The surface that the binder covers on this target, a bacterial plasmid maintenance antidote protein of the XRE family, is made of several short helices and the loops beside them. It is largely hydrophobic, with charged and polar groups among the nonpolar ones. The binder is a nanobody, and both chains are numbered sequentially rather than by an antibody scheme. All structures and outcomes here are computed predictions, untested by experiment.

Target sequence: MPIPRHPGRVLVEDILEPLGVTQTAFASHLGWTFARLNEITNARRGITPDSALSLSEAIPGTTPEFWMDRQRDWDLHMARPSHATGTPFPFDPEKQAEHSIRAVVERWTAPDLRKD

Starting nanobody: QVQLVESGGGLVQAGGSLRLSCAVSGRTVSDVNAGWFRQAPGKEREFVATIAPGTGSTLYADSVKGRFTISRDTAKNMVFLQMNSLKIEDTALYYCAVFDITMDYYSGTLTVTFYWGQGTQVTVSS

The predicted pose of the binder on its target:
Amino acid sequence: MPIPRHPGRVLVEDILEPLGVTQTAFASHLGWTFARLNEITNARRGITPDSALSLSEAIPGTTPEFWMDRQRDWDLHMARPSHATGTPFPFDPEKQAEHSIRAVVERWTAPDLRKD
Amino acid sequence: QVQLVESGGGLVQAGGSLRLSCAVSGRTVSDVNAGWFRQAPGKEREFVATIAPGTGSTLYADSVKGRFTISRDTAKNMVFLQMNSLKIEDTALYYCAVFDITMDYYSGTLTVTFYWGQGTQVTVSS
Repeated sequence: MPIPRHPGRVLVEDILEPLGVTQTAFASHLGWTFARLNEITNARRGITPDSALSLSEAIPGTTPEFWMDRQRDWDLHMARPSHATGTPFPFDPEKQAEHSIRAVVERWTAPDLRKD
Repeated sequence: QVQLVESGGGLVQAGGSLRLSCAVSGRTVSDVNAGWFRQAPGKEREFVATIAPGTGSTLYADSVKGRFTISRDTAKNMVFLQMNSLKIEDTALYYCAVFDITMDYYSGTLTVTFYWGQGTQVTVSS
């Protein structure tokens, strides 16, 4: 499994560098300050949904979902090393088994639901 | 098969103008990213200008902004670069390109795939 990259690193490495586009030119195109773009490209600022929409509009062939997925994967990657392991909620599996059986019986006939 | 043929290069005095043309076949020019790139001797190829599919949003290198204009003609399937106020440092081999950007969700990467023309020489003299 590849190590996730911050969406700002994906932008620089996969788009700006291969196309030879400067951060100044790209920020100007987006209507963003240089600082806003630079903080994203240096992984100091995350991608918001608004930023993801703007990026997908500027770069046809990408989607807002792609950009948000990169942010989600990065955020989880950064959180896992220090996360304290939690405990599962004690669900009652007996009630779930009874519910499933009852639902099947009720779907077939209403007056004769019992099988003895 | 995609083919790109540039024309319009030549020798021009500083301060002058040239218009580069690029005939595109194999793809519809309004459906792709198109652009101009340039390479001076001993230097890496650099971005000059691009025009996006659909709406035709444009992007320029800082060094050419305000002097160069990219455009396209969908009826003729051509891309153009109007170059005004030319400087000696604009001397280069100019390439037309068409490119696609694709997503790889598994690796989380974007890939730019280029189709290049052969280039047309622009030489700016003092």

At the start, the binder's CDR3 loop makes most of the contacts, running from the target's N-terminus past Phe66 to Leu19. CDR2 reaches the target's His29 and Pro60, and two framework phenylalanines cover the stretch from Leu19 to Val21. Each step makes one replacement in the baseline, the best design so far.

The first step, p.Asn33Phe in CDR1, is computed to be unfavorable. Asn33 only grazes the target's Pro60, and with phenylalanine the model finds no reliable arrangement of the complex. The large ring may not fit where the small amide does. Asn33 stays.

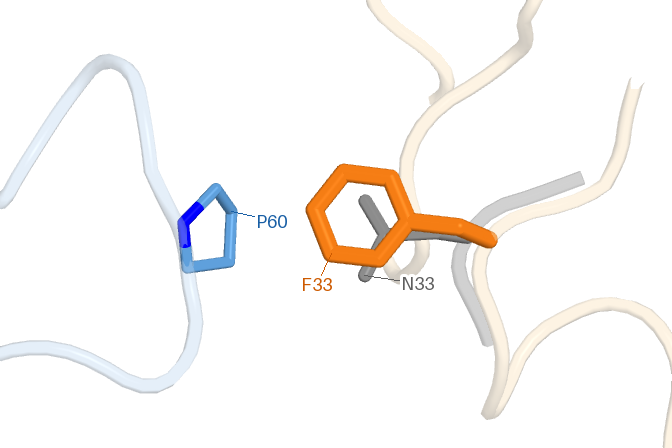
Close-up of p.Asn33Phe near the target's Pro60, with the old side chain in gray, the new one in orange and the target in blue. Each close-up shows one of several predicted models, with close polar atoms joined by dashes; the description keeps to bonds found in a majority of the models.

In CDR3, p.Asp104Val is disfavored by the calculation. Asp104 has only marginal contact with the target's Phe66, yet the valine variant cannot be placed on the target with confidence. The contacts do not explain this, though an effect on loop shape is possible. The baseline is unchanged.

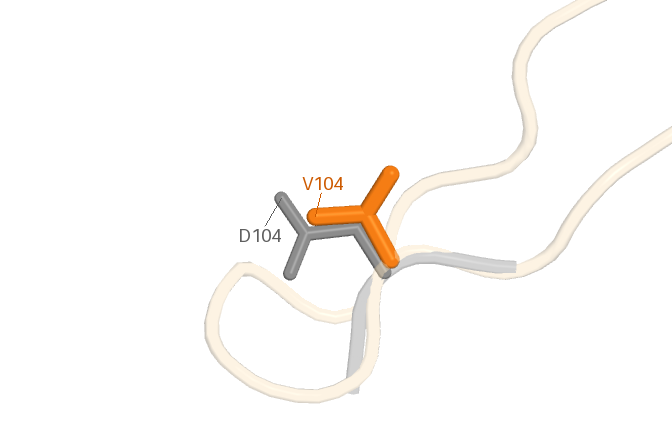
Close-up of p.Asp104Val, with no target residue near enough to be drawn.

The neighboring replacement p.Met103Pro is computed to be strongly favorable. Methionine lies against the target's Gly61, Thr62, Thr63 and Phe66. Proline keeps only Gly61 and Phe66, while the binder's Val112 gains contact with the target's Pro18. Because its ring restricts the backbone, proline may hold CDR3 in a shape that suits this surface, outweighing the lost contacts. Pro103 enters the baseline.

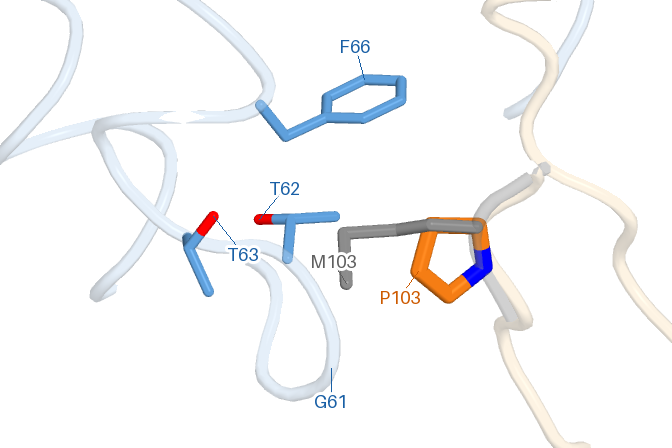
Close-up of p.Met103Pro with the target's Gly61, Thr62, Thr63 and Phe66.

The calculation strongly disfavors p.Phe114Thr, near the end of CDR3. The phenylalanine ring covers the target's Pro18 and Leu19, whereas threonine makes no lasting contact, and the binder's Val112 also loses Pro18. A short, polar side chain probably leaves this nonpolar helical patch uncovered. Phe114 is retained.

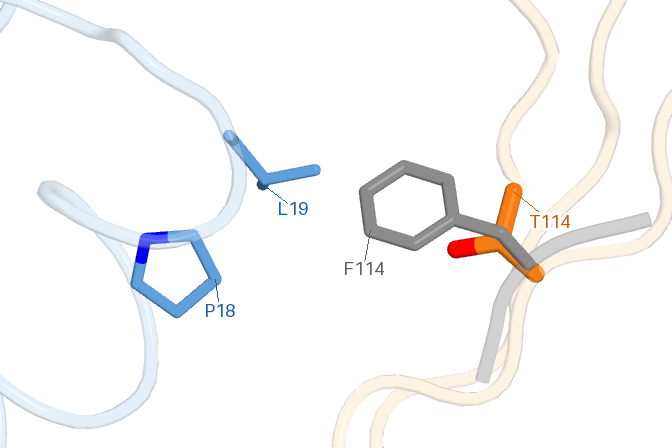
Close-up of p.Phe114Thr with the target's Pro18 and Leu19.

With p.Thr109Ile, the computed outcome is neutral. Threonine brushes the target's Arg5, Asp14 and Phe66, and isoleucine brushes only the first two. A backbone hydrogen bond from the binder's Gly108 to the target's Arg5 appears, without a clear net benefit. Position 109 seems too peripheral for added hydrophobicity to matter, and threonine remains.

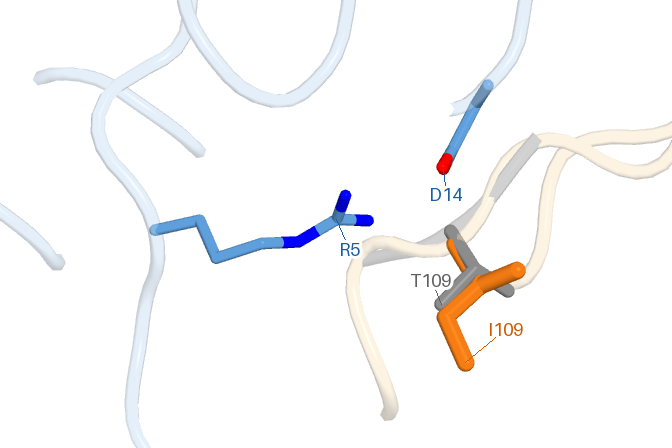
Close-up of p.Thr109Ile with the target's Arg5 and Asp14.

The replacement p.Val112Lys is computed to be strongly unfavorable. Valine rests against the target's Ile15 and Pro18. Lysine keeps Pro18, lies along Asp14 and hydrogen-bonds to its backbone, but gives up Ile15. Farther away, the binder's Phe37, Phe47 and Leu59 lose their contacts with the target's Leu19, Val21 and His29, respectively. The long, charged chain appears to shift the whole binder, a cost that one hydrogen bond does not repay. Val112 is kept.

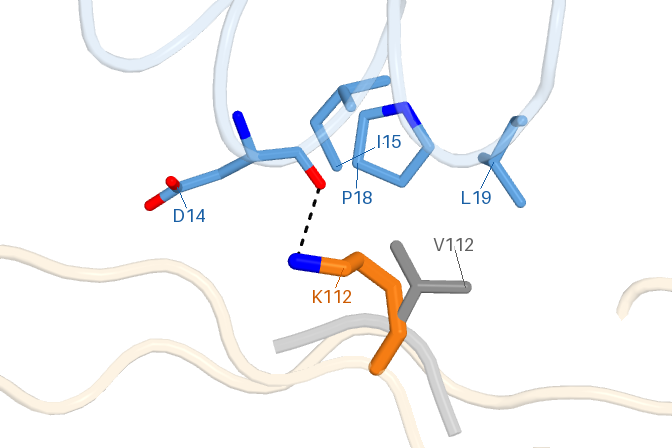
Close-up of p.Val112Lys with the target's Asp14, Ile15, Pro18 and Leu19.

Next, p.Gly108Asn is disfavored by the calculation. Glycine sits lightly against the target's Arg5, Val10, Asp14, Phe66 and Arg70. Asparagine leans on Arg70 and forms a hydrogen bond with it, so the direct contacts do not account for the result. The loop may need the compactness or backbone freedom of glycine, which stays in place.

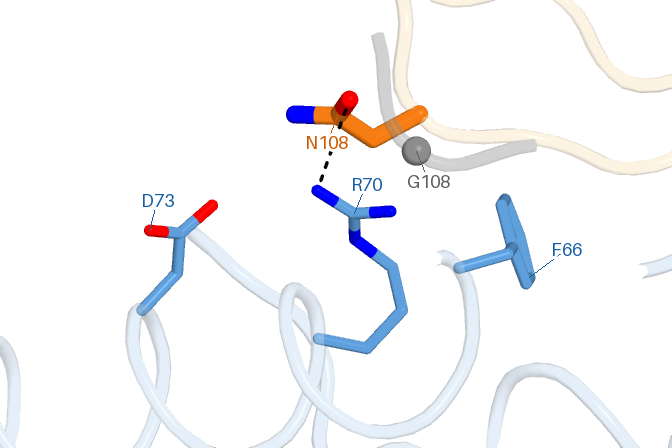
Close-up of p.Gly108Asn with the target's Phe66, Arg70 and Asp73.

At position 103 again, p.Pro103Ile is computed to be strongly unfavorable. Proline contacts the target's Gly61 and Phe66, but with isoleucine no dependable binding arrangement emerges. Methionine and isoleucine are both hydrophobic and both fare worse than proline, which suggests that backbone geometry matters more here than nonpolar bulk. The baseline keeps Pro103.

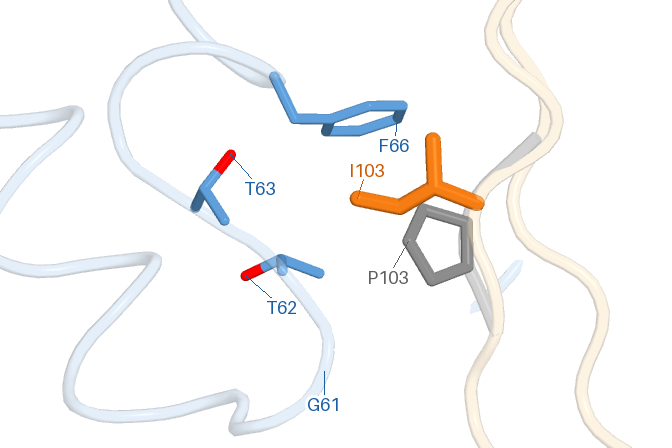
Close-up of p.Pro103Ile with the target's Gly61, Thr62, Thr63 and Phe66.

The calculation is essentially indifferent to p.Tyr106Ile. Tyrosine lies against Pro2 at the target's N-terminus, and isoleucine holds no persistent contact. Chain ends are often mobile, which may be why this contact counts for little. With nothing gained, Tyr106 remains.

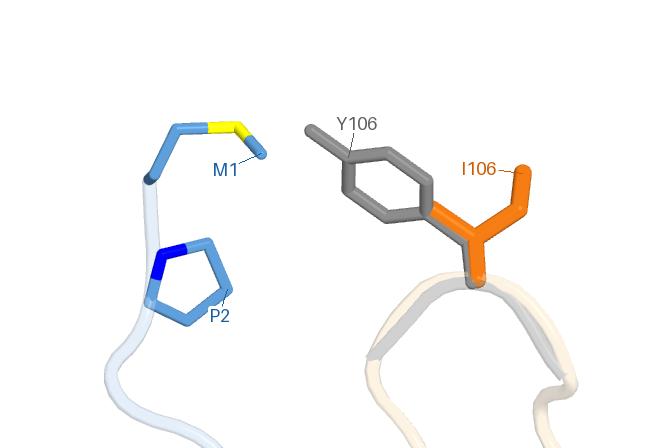
Close-up of p.Tyr106Ile with the target's Met1 and Pro2.

The replacement p.Leu110Met is strongly disfavored by the calculation. Leucine nestles among the target's Val10, Asp14, Ile15, Thr62, Phe66 and Trp67, and its backbone hydrogen-bonds to Asp14. Methionine preserves that bond and much of the packing, but loses Val10 and Thr62. Although the two residues are similar in size, the forked end of leucine probably fills this pocket better than a flexible, unbranched chain. Leu110 stays.

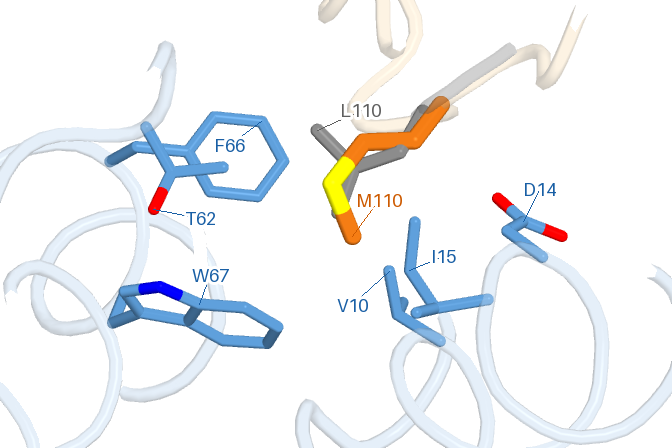
Close-up of p.Leu110Met with the target's Val10, Asp14, Ile15, Thr62, Phe66 and Trp67.

At the base of CDR3, p.Phe99Trp is computed to be strongly unfavorable. Phe99 meets the target's Leu19, and with tryptophan the position of the binder becomes uncertain. The binder's Phe37 and Phe114 also converge on Leu19, so the double ring may be too broad for the space left. The replacement is discarded.

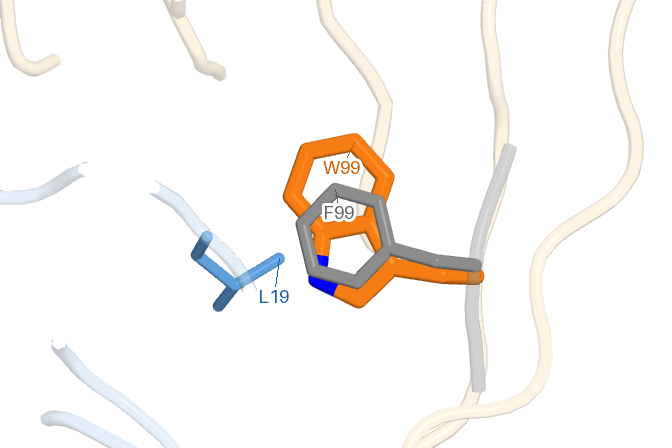
Close-up of p.Phe99Trp with the target's Leu19.

The step p.Tyr105Asn is favored by the calculation. Tyrosine hydrogen-bonds to the target's Thr63 and lies against Phe66. Asparagine trades these contacts for hydrogen bonds to the target's Asp69 and Arg70, including one from its backbone to Arg70. The backbone bond from the binder's Gly108 to the target's Arg5 also forms. An amide can both donate and accept hydrogen bonds, which plausibly suits this pair of oppositely charged helix residues. Asn105 joins Pro103 in the baseline.

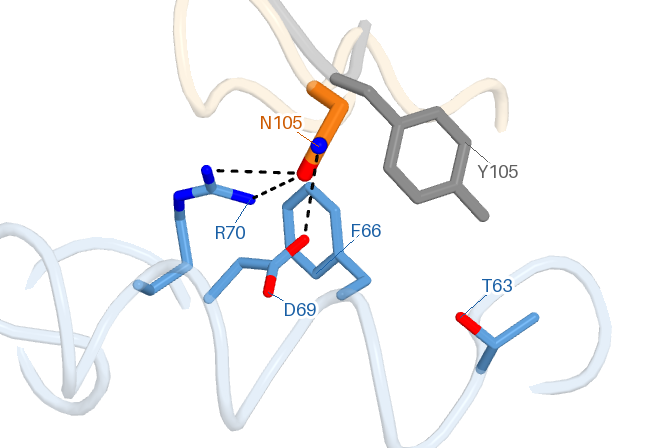
Close-up of p.Tyr105Asn with the target's Thr63, Phe66, Asp69 and Arg70.

Returning to position 99, p.Phe99Tyr is computed to be favorable. Both rings contact the target's Leu19, and the added hydroxyl makes no evident hydrogen bond to the target, so the contacts leave the gain unexplained. Set beside tryptophan, the result suggests that the site accommodates a single six-membered ring better than a fused pair. Tyr99 is carried forward.

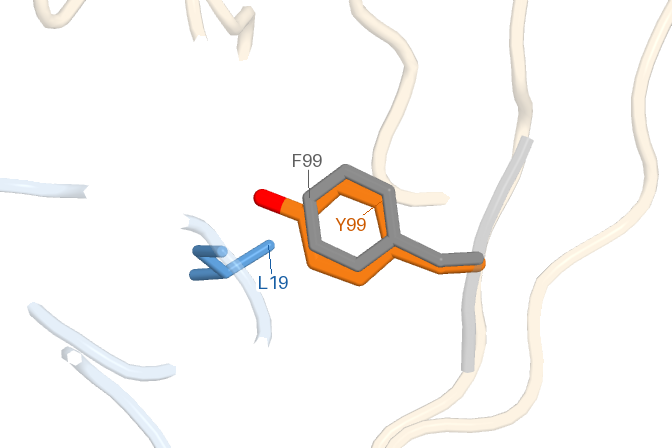
Close-up of p.Phe99Tyr with the target's Leu19.

For p.Ser107Thr, the calculation shows no appreciable change. Serine and threonine both just skim the target's Pro2, so the extra methyl group apparently has little to engage. Ser107 is retained.

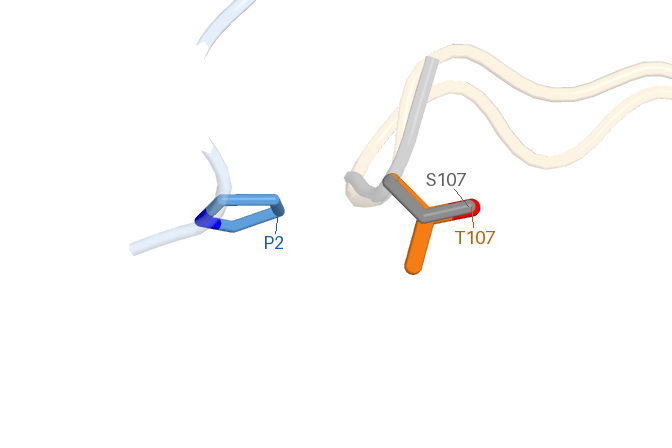
Close-up of p.Ser107Thr with the target's Pro2.

The replacement p.Asp104Thr is strongly disfavored by the calculation. Either residue makes only glancing contact with the target's Phe66, and the binder's Leu110 even gains side-chain contact with the target's Asp14, so the interface offers no explanation. Threonine and valine both remove a negative charge and add a branch next to the backbone, and either change could disturb the loop. Asp104 stays.

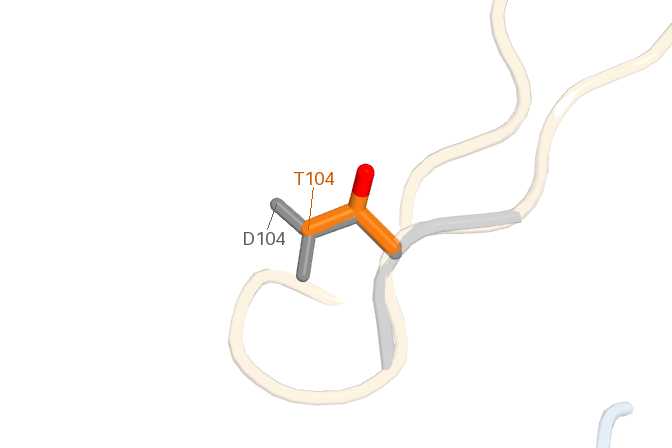
Close-up of p.Asp104Thr, with no target residue lying within drawing range.

The best design combines p.Phe99Tyr, p.Met103Pro and p.Tyr105Asn. It is computed to be far more favorable than the starting nanobody, and its interface is predicted with confidence.

Final nanobody: QVQLVESGGGLVQAGGSLRLSCAVSGRTVSDVNAGWFRQAPGKEREFVATIAPGTGSTLYADSVKGRFTISRDTAKNMVFLQMNSLKIEDTALYYCAVYDITPDNYSGTLTVTFYWGQGTQVTVSS

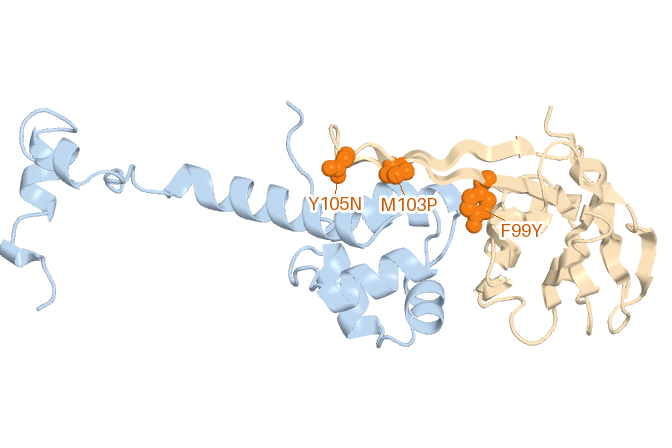
The whole final complex, with the target in pale blue, the binder in pale orange and the side chains of p.Phe99Tyr, p.Met103Pro and p.Tyr105Asn as orange spheres.

Against this target, the predictions favor a closely fitted hydrophobic center. The binder's Leu110 fills the pocket lined by the target's Val10, Ile15, Thr62, Phe66 and Trp67. The target's Pro18 and Leu19 are best covered by a compact nonpolar residue at binder position 112 and single aromatic rings at 99 and 114, with tyrosine preferred at 99. Toward the charged edge, the predictions favor proline at 103, aspartate at 104, glycine at 108, and a small amide at 105 to engage the target's Asp69 and Arg70. Binder positions 106, 107 and 109 tolerate the replacements tried, while the CDR2 and framework contacts persist but remain untested.

The predictions argue against more bulk at binder positions 33 and 108, tryptophan at 99, lysine at 112, an unbranched chain at 110 and a small polar residue at 114. They also disfavor side chains that branch next to the backbone at 103 and 104, and any new hydrogen bond that comes at the expense of the nonpolar fit around the target's Ile15 and Leu19.